A binder for this site on a post-transcriptional regulator from Kurthia zopfii had to cover exposed methionine, valine and aromatic side chains while accommodating the charged and polar groups interspersed among them on a largely helical surface. The starting design was a helical minibinder of 83 residues. All structures and binding outcomes described here were computed, and none was measured.

Target sequence: MVNFESLFREVHSVLQMKTKDFENQGVRNITEETVWQYLLEKKWKDHDEEDLRMYKIVSDIFSLSKDQIVVYQQQGKVIDDAPIIELNADEIAALLEE

Starting binder sequence: SDDEDDEEEELIEALTKLVIKIAIAITKIAEKIIRRAERRGGASPELKRMVQEIVQAFQEDAIAILEELEKIDKAVRRRRRRQ

The two are predicted to dock like this:
């Protein structure tokens, strides 16, 4: 069993708070799972579970931006029943431009 | 010295949990302010923006505090290598 499940439970309320924060910023249908999967895949990919401290996990949750999660959701990484996207093509292209 | 290292890690974790509790409390207060305004005829966009800015400012302060905890944790780990 992966230790990330127990870490998820310890920071569950921070994830709930963050999804509410995203909703207040106008991002729809972001779940705690979406936020957690983003962090696992994009921030913690190279970290061992034993090296991740709670302060790092919480800091990364707080630091996650609306733009980062919207781009991630557009890539089809979210497992959810709800509609995924409210941004138009021009807005998405602007977020992806380097 | 193992007991001392465990106490320092427990303190770091306890301080992190305190930051979490404060952040959640601030967010709950923000939600109550907006909900009460909505019951009384609707929360203005300006009120919603002000409340969101307060929550965001605290989250930025919380990140700074957590970064200081990281420095302390790294100093503790460096001390362990020398022992």
């Amino acid at each position: 069993m992966v230790n990330f499940e127990s870490l998820f439970r310890e920071v569950h309320s921070v994830l709930q708070m963050k999804t509410k924060d995203f909703e207040n910023q106008g991002v729809r249908n972001i779940t705690e799972e979406t936020v957690w999967q983003y962090l696992l895949e994009k921030k913690w990919k190279d970290h061992d579970e034993e090296d991740l401290r709670m302060y790092k996990i919480v800091s990364d949750i707080f630091s996650l931006s609306k733009d980062q999660i919207v781009v991630y959701q557009q890539q089809g990484k979210v497992i959810d029943d709800a509609p995924i996207i409210e941004l138009n093509a021009d807005e998405i292209a602007a977020l992806l431009e380097e | 010295s193992d007991d001392e290292d465990d106490e320092e890690e427990e303190l770091i974790e306890a301080l992190t949990k305190l930051v979490i509790k404060i952040a959640i409390a601030i967010t709950k207060i923000a939600e109550k302010i907006i909900r009460r305004a909505e019951r009384r005829g609707g929360a203005s966009p300006e009120l919603k923006r002000m409340v969101q800015e307060i929550v965001q400012a605290f989250q930025e302060d919380a990140i700074a505090i957590l970064e200081e905890l990281e420095k302390i944790d790294k100093a503790v780990r460096r001390r362990r290598r020398r022992q």

Two binder helices formed the interface. The first ran from target Met54 and Tyr55 toward Ser13 and Met17, and the second lay across target Phe62, Val58 and Tyr55 to reach Arg53. Each candidate was made from the best design so far, the incumbent, and compared with it.

The first candidate carried Glu31→Leu/Ala62→Val. Binder Glu31, on the first helix, had grazed target Lys20, and Ala62, on the second, had rested against target Phe62. With these changes made, the binder was predicted to bind far worse. Leu31 met target Lys20 and Asn24, and Val62 stayed on Phe62, but contacts elsewhere with target Val14, Met54 and Phe62 were lost. The bulkier valine may have displaced its neighbours, although neither change was tested alone.

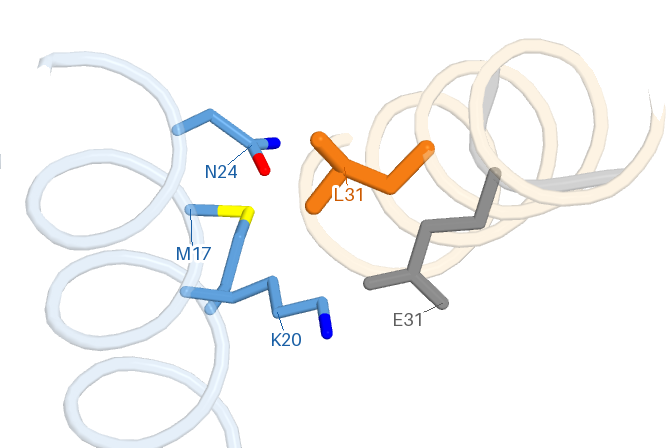
Binder Glu31→Leu near target Met17, Lys20 and Asn24, with the old side chain in gray, the new one in orange and target residues in blue. Here and below, any dashes link polar atoms that lie close in one sampled model; some don't hold up in repeat predictions, and the text doesn't count them.

Thr16→Phe replaced a first-helix residue that lay against target Met54 and Tyr55. With phenylalanine swapped in, the design ended up a much weaker predicted binder. It could not be placed reliably on the target, possibly because the space occupied by threonine was too small for an aromatic ring.

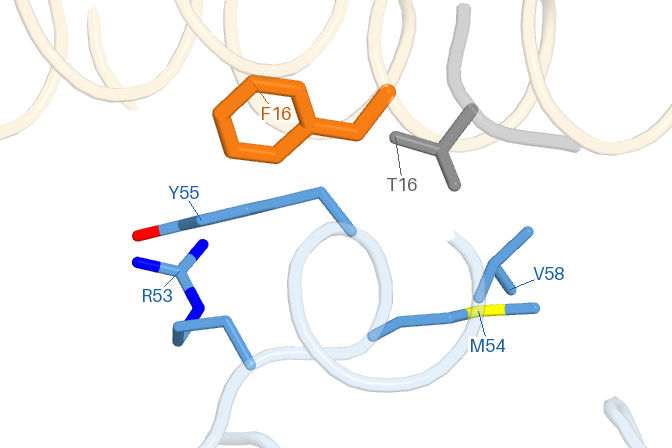
Binder Thr16→Phe with target Arg53, Met54, Tyr55 and Val58.

Asp73→Ser altered a second-helix residue that formed a salt bridge with target Arg53 and both touched and hydrogen-bonded to target Tyr55. The candidate's computed affinity sank below the incumbent's. Ser73 kept both interactions with Tyr55, but its neutral side chain could not form the salt bridge. That loss probably outweighed a new ion pair between binder Arg77 and target Asp51.

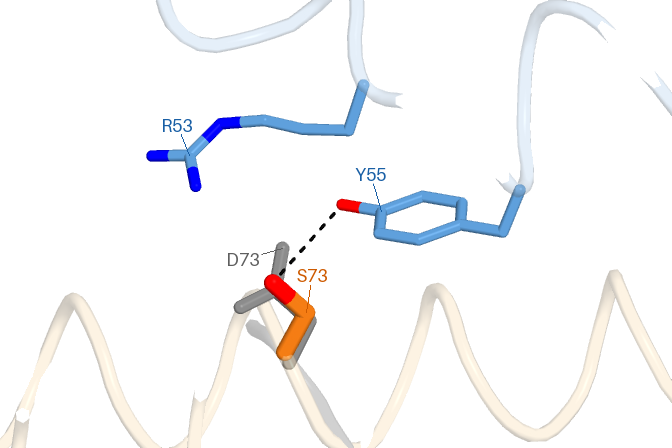
Binder Asp73→Ser beside target Arg53 and Tyr55.

Gln52→Phe/Gln59→Asn changed two second-helix glutamines, of which Gln52 had only brushed target Gln25 and Gln59 had leaned on target Phe62. The pair severely compromised predicted affinity. No dependable bound arrangement emerged, so the effect of the added ring could not be separated from that of the shortened amide side chain.

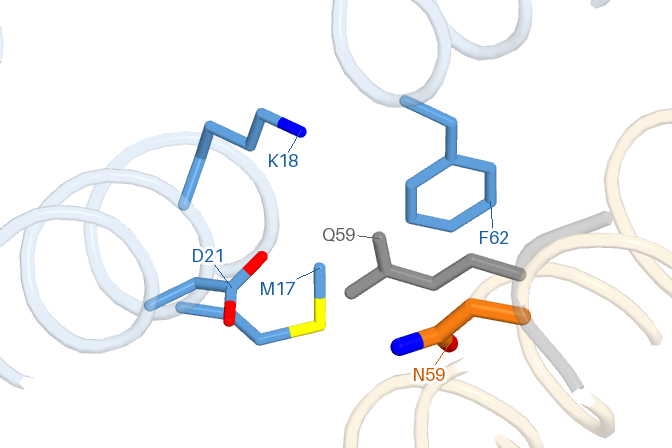
Binder Gln59→Asn, overlaid on the incumbent's pose, with target Met17, Lys18, Asp21 and Phe62.

Asp73→Glu lengthened the binder acid that engaged target Arg53 and Tyr55 by one methylene group. In this candidate, the modelled interaction was weakened. Glu73 retained the salt bridge and hydrogen bond, but binder Ile12 lost contact with target Tyr55, and binder Glu13 with target Met54. Accommodating the longer side chain may have shifted the first helix, suggesting that reach mattered as well as charge.

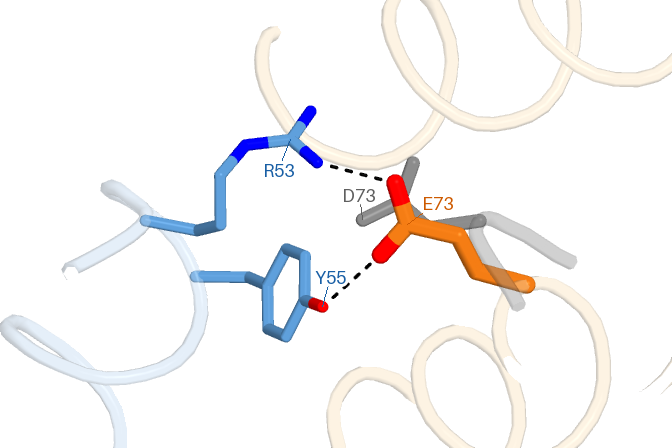
Binder Asp73→Glu beside target Arg53 and Tyr55.

Ala23→Val/Ala64→Glu involved first-helix Ala23, which touched target Phe62, and second-helix Ala64, which had no consistent partner on the target. According to the model, the pair likely had little effect on binding, and it was not retained. Val23 kept Phe62, and both it and binder Ile24 reached target Met17, but the added packing brought no net benefit.

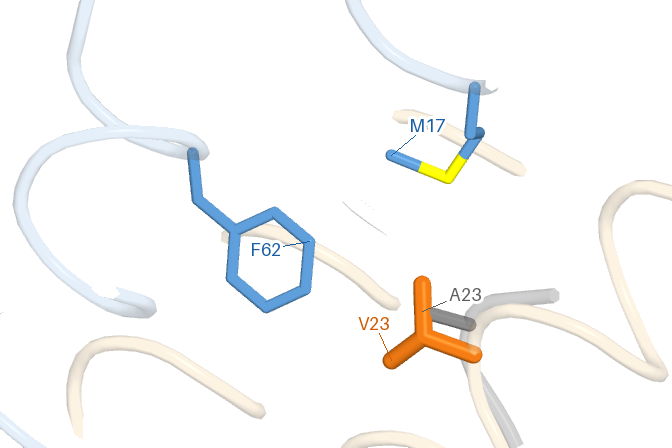
Binder Ala23→Val with target Met17 and Phe62.

Ile20→Pro/Glu70→Gln replaced a first-helix isoleucine seated on target Val14 and Val58 and a second-helix glutamate lying along target Tyr55. When both changes were made, the binder was expected to bind much more poorly, and its position on the target became uncertain. Proline was the likelier cause, since it lacks the backbone amide hydrogen that a helix needs and offers less nonpolar surface than isoleucine.

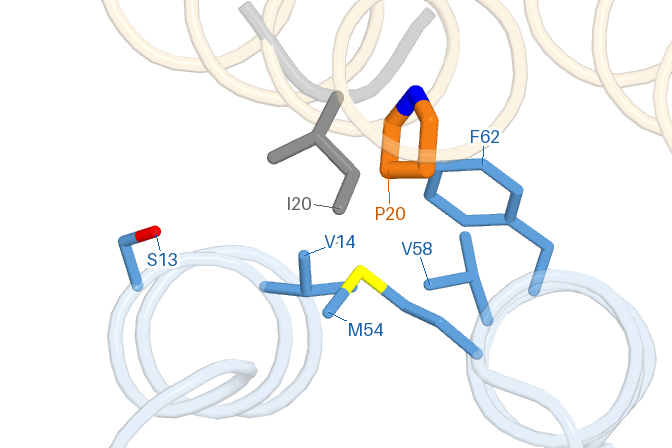
Binder Ile20→Pro, overlaid on the incumbent's pose, with target Ser13, Val14, Met54, Val58 and Phe62.

Glu13→Leu/Thr27→Phe lay entirely on the first helix. Binder Glu13 had touched target Met54 while sitting near the like charge of target Glu10, and Thr27 had contacted target Met17. Swapping in both residues gave a stronger predicted binder, which became the incumbent. Leu13 kept the Met54 contact, and Phe27 spread over target Met17 and Asp21. Relief of charge repulsion, broader packing by the ring, or both could have accounted for the gain.

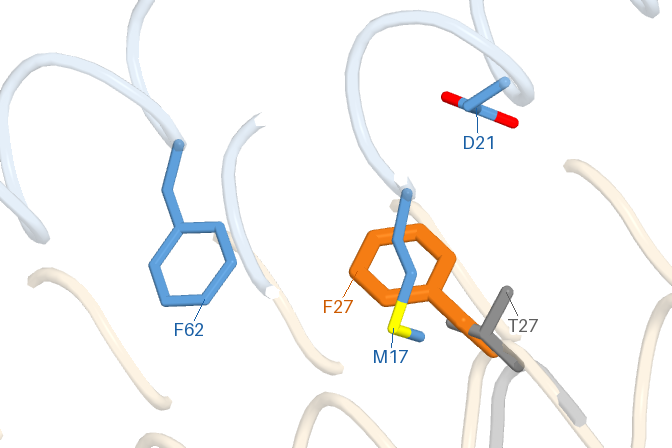
Binder Thr27→Phe with target Met17, Asp21 and Phe62.

Glu70→Met/Asp73→Glu changed the two binder acids that contacted target Tyr55, the second of which also paired with target Arg53. Predicted affinity fell far below that of the new incumbent. Both replacements kept those interactions, but binder Ile12 again lost Tyr55. Asp73→Glu had been unfavorable alone in the starting design, and methionine may have added to the penalty.

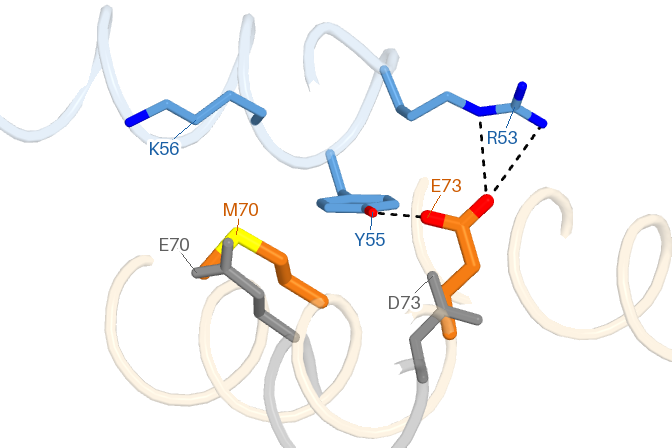
Binder Glu70→Met/Asp73→Glu with target Arg53, Tyr55 and Lys56.

Glu70→Phe put an aromatic ring in place of the binder glutamate alongside target Tyr55. The change sharply reduced computed affinity. Phe70 still touched Tyr55, while binder Leu13 lost target Met54. The contacts explained little of so large a drop, though a partly exposed position may have suited a polar tip better than a hydrophobic one.

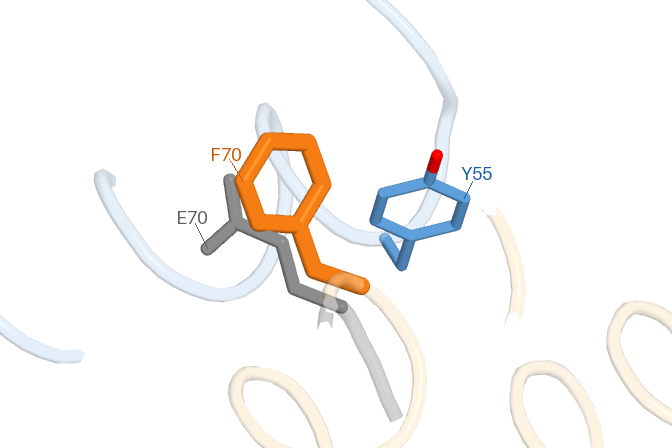
Binder Glu70→Phe beside target Tyr55.

Glu31→Pro replaced a first-helix acid that, in this incumbent, formed a salt bridge with target Lys20. In the resulting candidate, the predicted interaction was weakened. Pro31 made no lasting contact with the target, and both the lost ion pair and distortion of the helix were plausible causes.

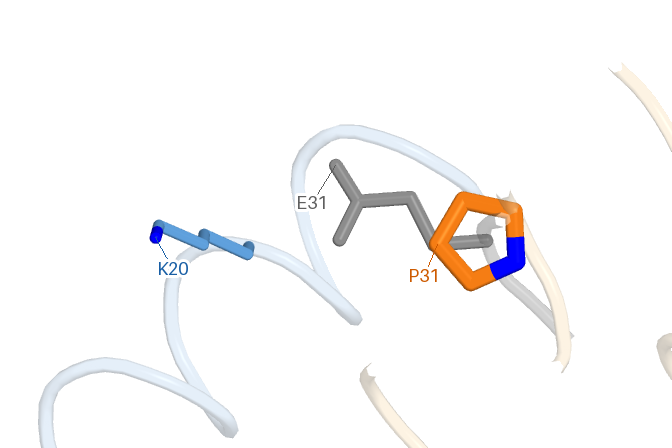
Binder Glu31→Pro beside target Lys20.

Leu66→Asn altered a second-helix residue nestled among target Tyr55, Val58, Ser59 and Phe62. The model indicated that the change likely diminished binding. Asn66 hydrogen-bonded to the backbone of Tyr55 and stayed against Tyr55 and Ser59, and binder Leu69 also reached Tyr55. These interactions apparently did not compensate for the hydrophobic contact lost with Val58 and Phe62.

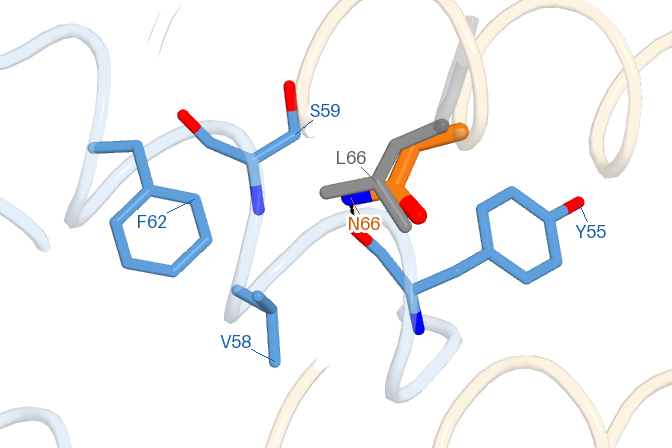
Binder Leu66→Asn among target Tyr55, Val58, Ser59 and Phe62.

Glu70→Gln exchanged the binder acid on target Tyr55 for an amide of similar size. With this change alone, the binder was predicted to bind about equally well, and the incumbent stood. Gln70 maintained the contact, suggesting that shape and polarity mattered here more than charge. The result also supported proline as the main liability in Ile20→Pro/Glu70→Gln.

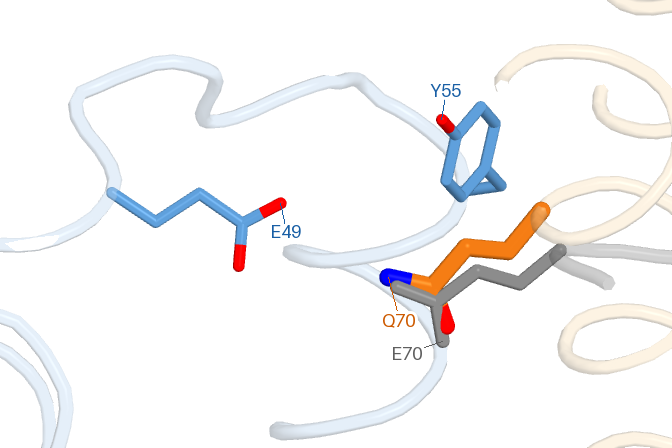
Binder Glu70→Gln with target Glu49 and Tyr55.

Ile24→Gln introduced a polar side chain on the first helix, where isoleucine had rested on target Ser13 and Met17. With glutamine swapped in, the design ended up a stronger binder in the model and became the incumbent. Gln24 kept Met17 and hydrogen-bonded to Ser13, and binder Gln59 gained a hydrogen bond to target Asp21. Binder Ala23 moved its contact from target Phe62 to Met17, and binder Leu66 also left Phe62. Better pairing of the target's polar groups probably contributed to the gain.

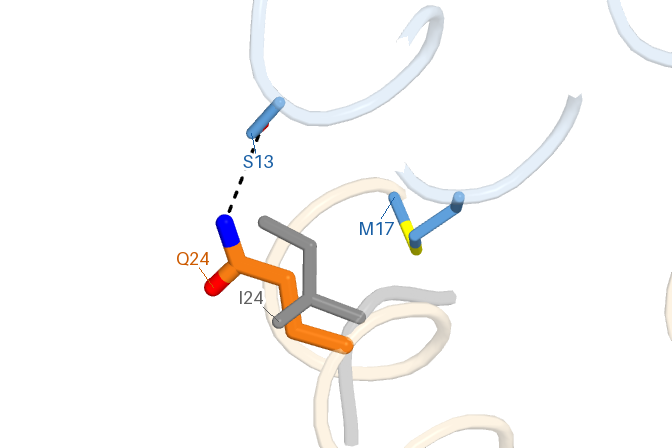
Binder Ile24→Gln with target Ser13 and Met17.

Ile20→Tyr/Leu66→Gln replaced two aliphatic binder residues, the first on target Val14 and Val58 and the second on target Tyr55, Val58 and Ser59. The candidate's expected affinity dropped far below the incumbent's, and no trustworthy complex was obtained. Tyrosine may have crowded the valines while glutamine covered the nonpolar surface poorly, but their shares were unresolved.

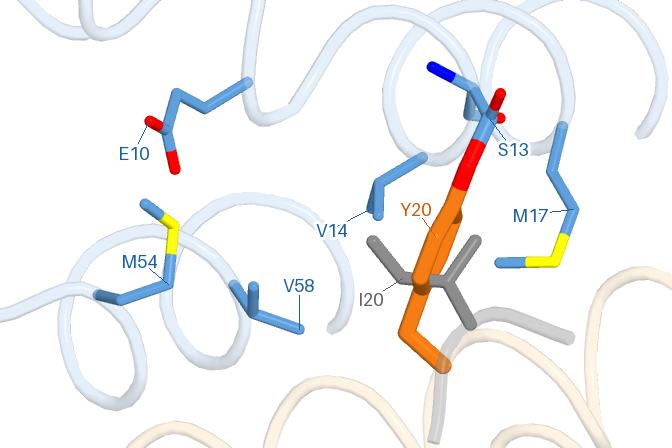
Binder Ile20→Tyr with target Glu10, Ser13, Val14, Met17, Met54 and Val58.

Glu31→Asp/Leu66→Arg shortened a binder acid that now had no stable target partner and placed a positive charge where leucine had met target Tyr55, Val58 and Ser59. The changes greatly compromised modelled affinity. Asp31 only skimmed target Asn24, while Arg66 lost Val58 and lay against target Lys56. Binder Leu13 and Gln59 lost their links to target Met54 and Asp21, respectively, although binder Ala23 and Phe58 gained contact with target Phe62. Repulsion from Lys56 and poorer coverage of Val58 were plausible causes, but arginine was not tested alone.

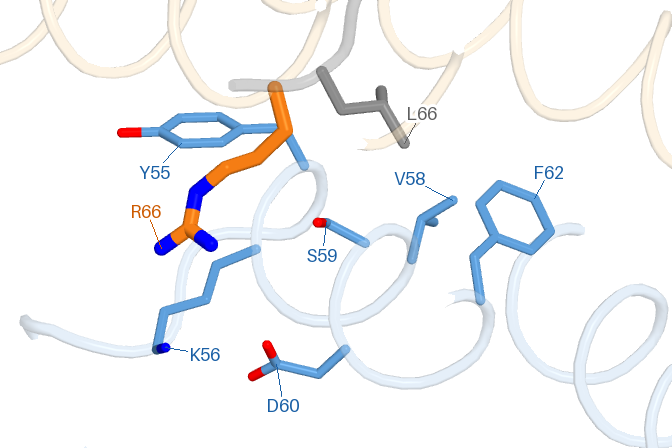
Binder Leu66→Arg with target Tyr55, Lys56, Val58, Ser59, Asp60 and Phe62.

Ala23→Val, now on its own, enlarged a binder residue that touched target Met17. In this candidate, the computed interaction was weakened. Val23 contacted target Met17 and Phe62, as it had in the earlier, neutral pair, so these contacts did not explain the decline. The neighbouring binder residues Gln24 and Phe27 may have left less room for a branched side chain.

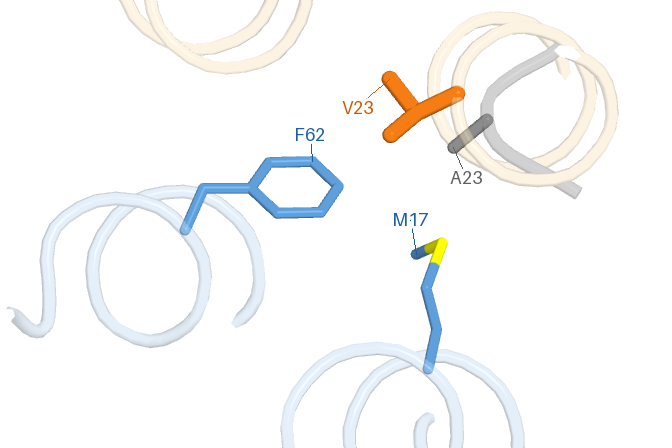
Binder Ala23→Val beside target Met17 and Phe62.

Val55→Tyr enlarged a residue on the binder's second helix that had scarcely reached target Asp21. By the model's account, the change likely enhanced binding, and it was retained. The new tyrosine lay against target Met17 and Lys20. Binder Ile20 gained contact with target Met54 and a backbone hydrogen bond to target Ser13, while binder Gln24 traded its hydrogen bond to Ser13 for simple contact and, like binder Ala23, left Met17. The ring probably bridged a gap that valine was too short to span.

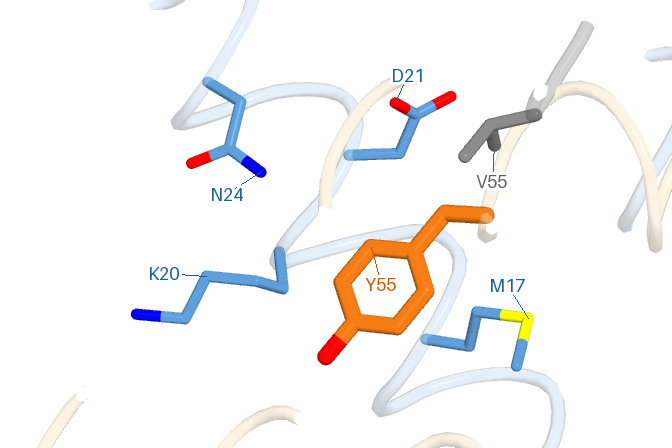
Binder Val55→Tyr with target Met17, Lys20, Asp21 and Asn24.

That candidate was the best design overall. It carried Glu13→Leu/Ile24→Gln/Thr27→Phe/Val55→Tyr, had a confidently modelled interface, and was predicted to bind far better than the starting design.

Final binder sequence: SDDEDDEEEELILALTKLVIKIAQAIFKIAEKIIRRAERRGGASPELKRMVQEIYQAFQEDAIAILEELEKIDKAVRRRRRRQ

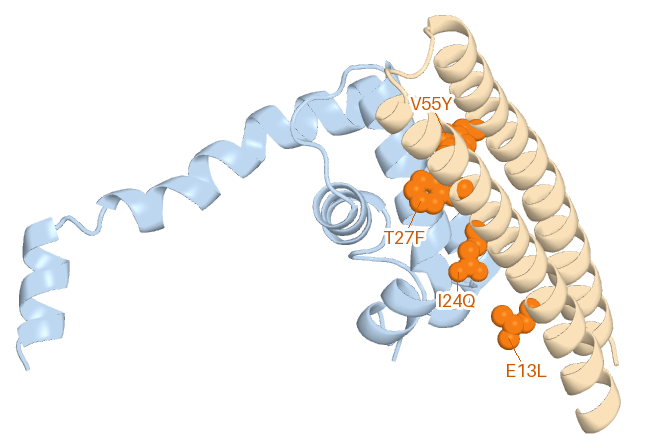
The final complex, with the target in pale blue, the binder in pale orange and side chains that differ from the start as orange spheres.

Taken together, the predictions favored a compact aliphatic centre, with binder Ile20 and Leu66 covering target Val58 and its neighbours, flanked by small residues at binder positions 16, 23 and possibly 62. Aromatic bulk suited binder positions 27 and 55, where rings reached target Met17 and Lys20, and leucine suited position 13, near target Met54 and Glu10, although the changes at 13 and 27 were only assessed together. Among polar binder residues, the predictions favored glutamine at 24 facing target Ser13, glutamate or glutamine at 70, and aspartate over serine or glutamate at 73 for target Arg53 and Tyr55. The best design also paired binder Glu31 with target Lys20, and binder Gln59 with target Lys18 and Asp21. The predictions disfavored proline in the first helix, large hydrophobic residues at binder positions 16 and 70, and polar or charged replacements for Leu66.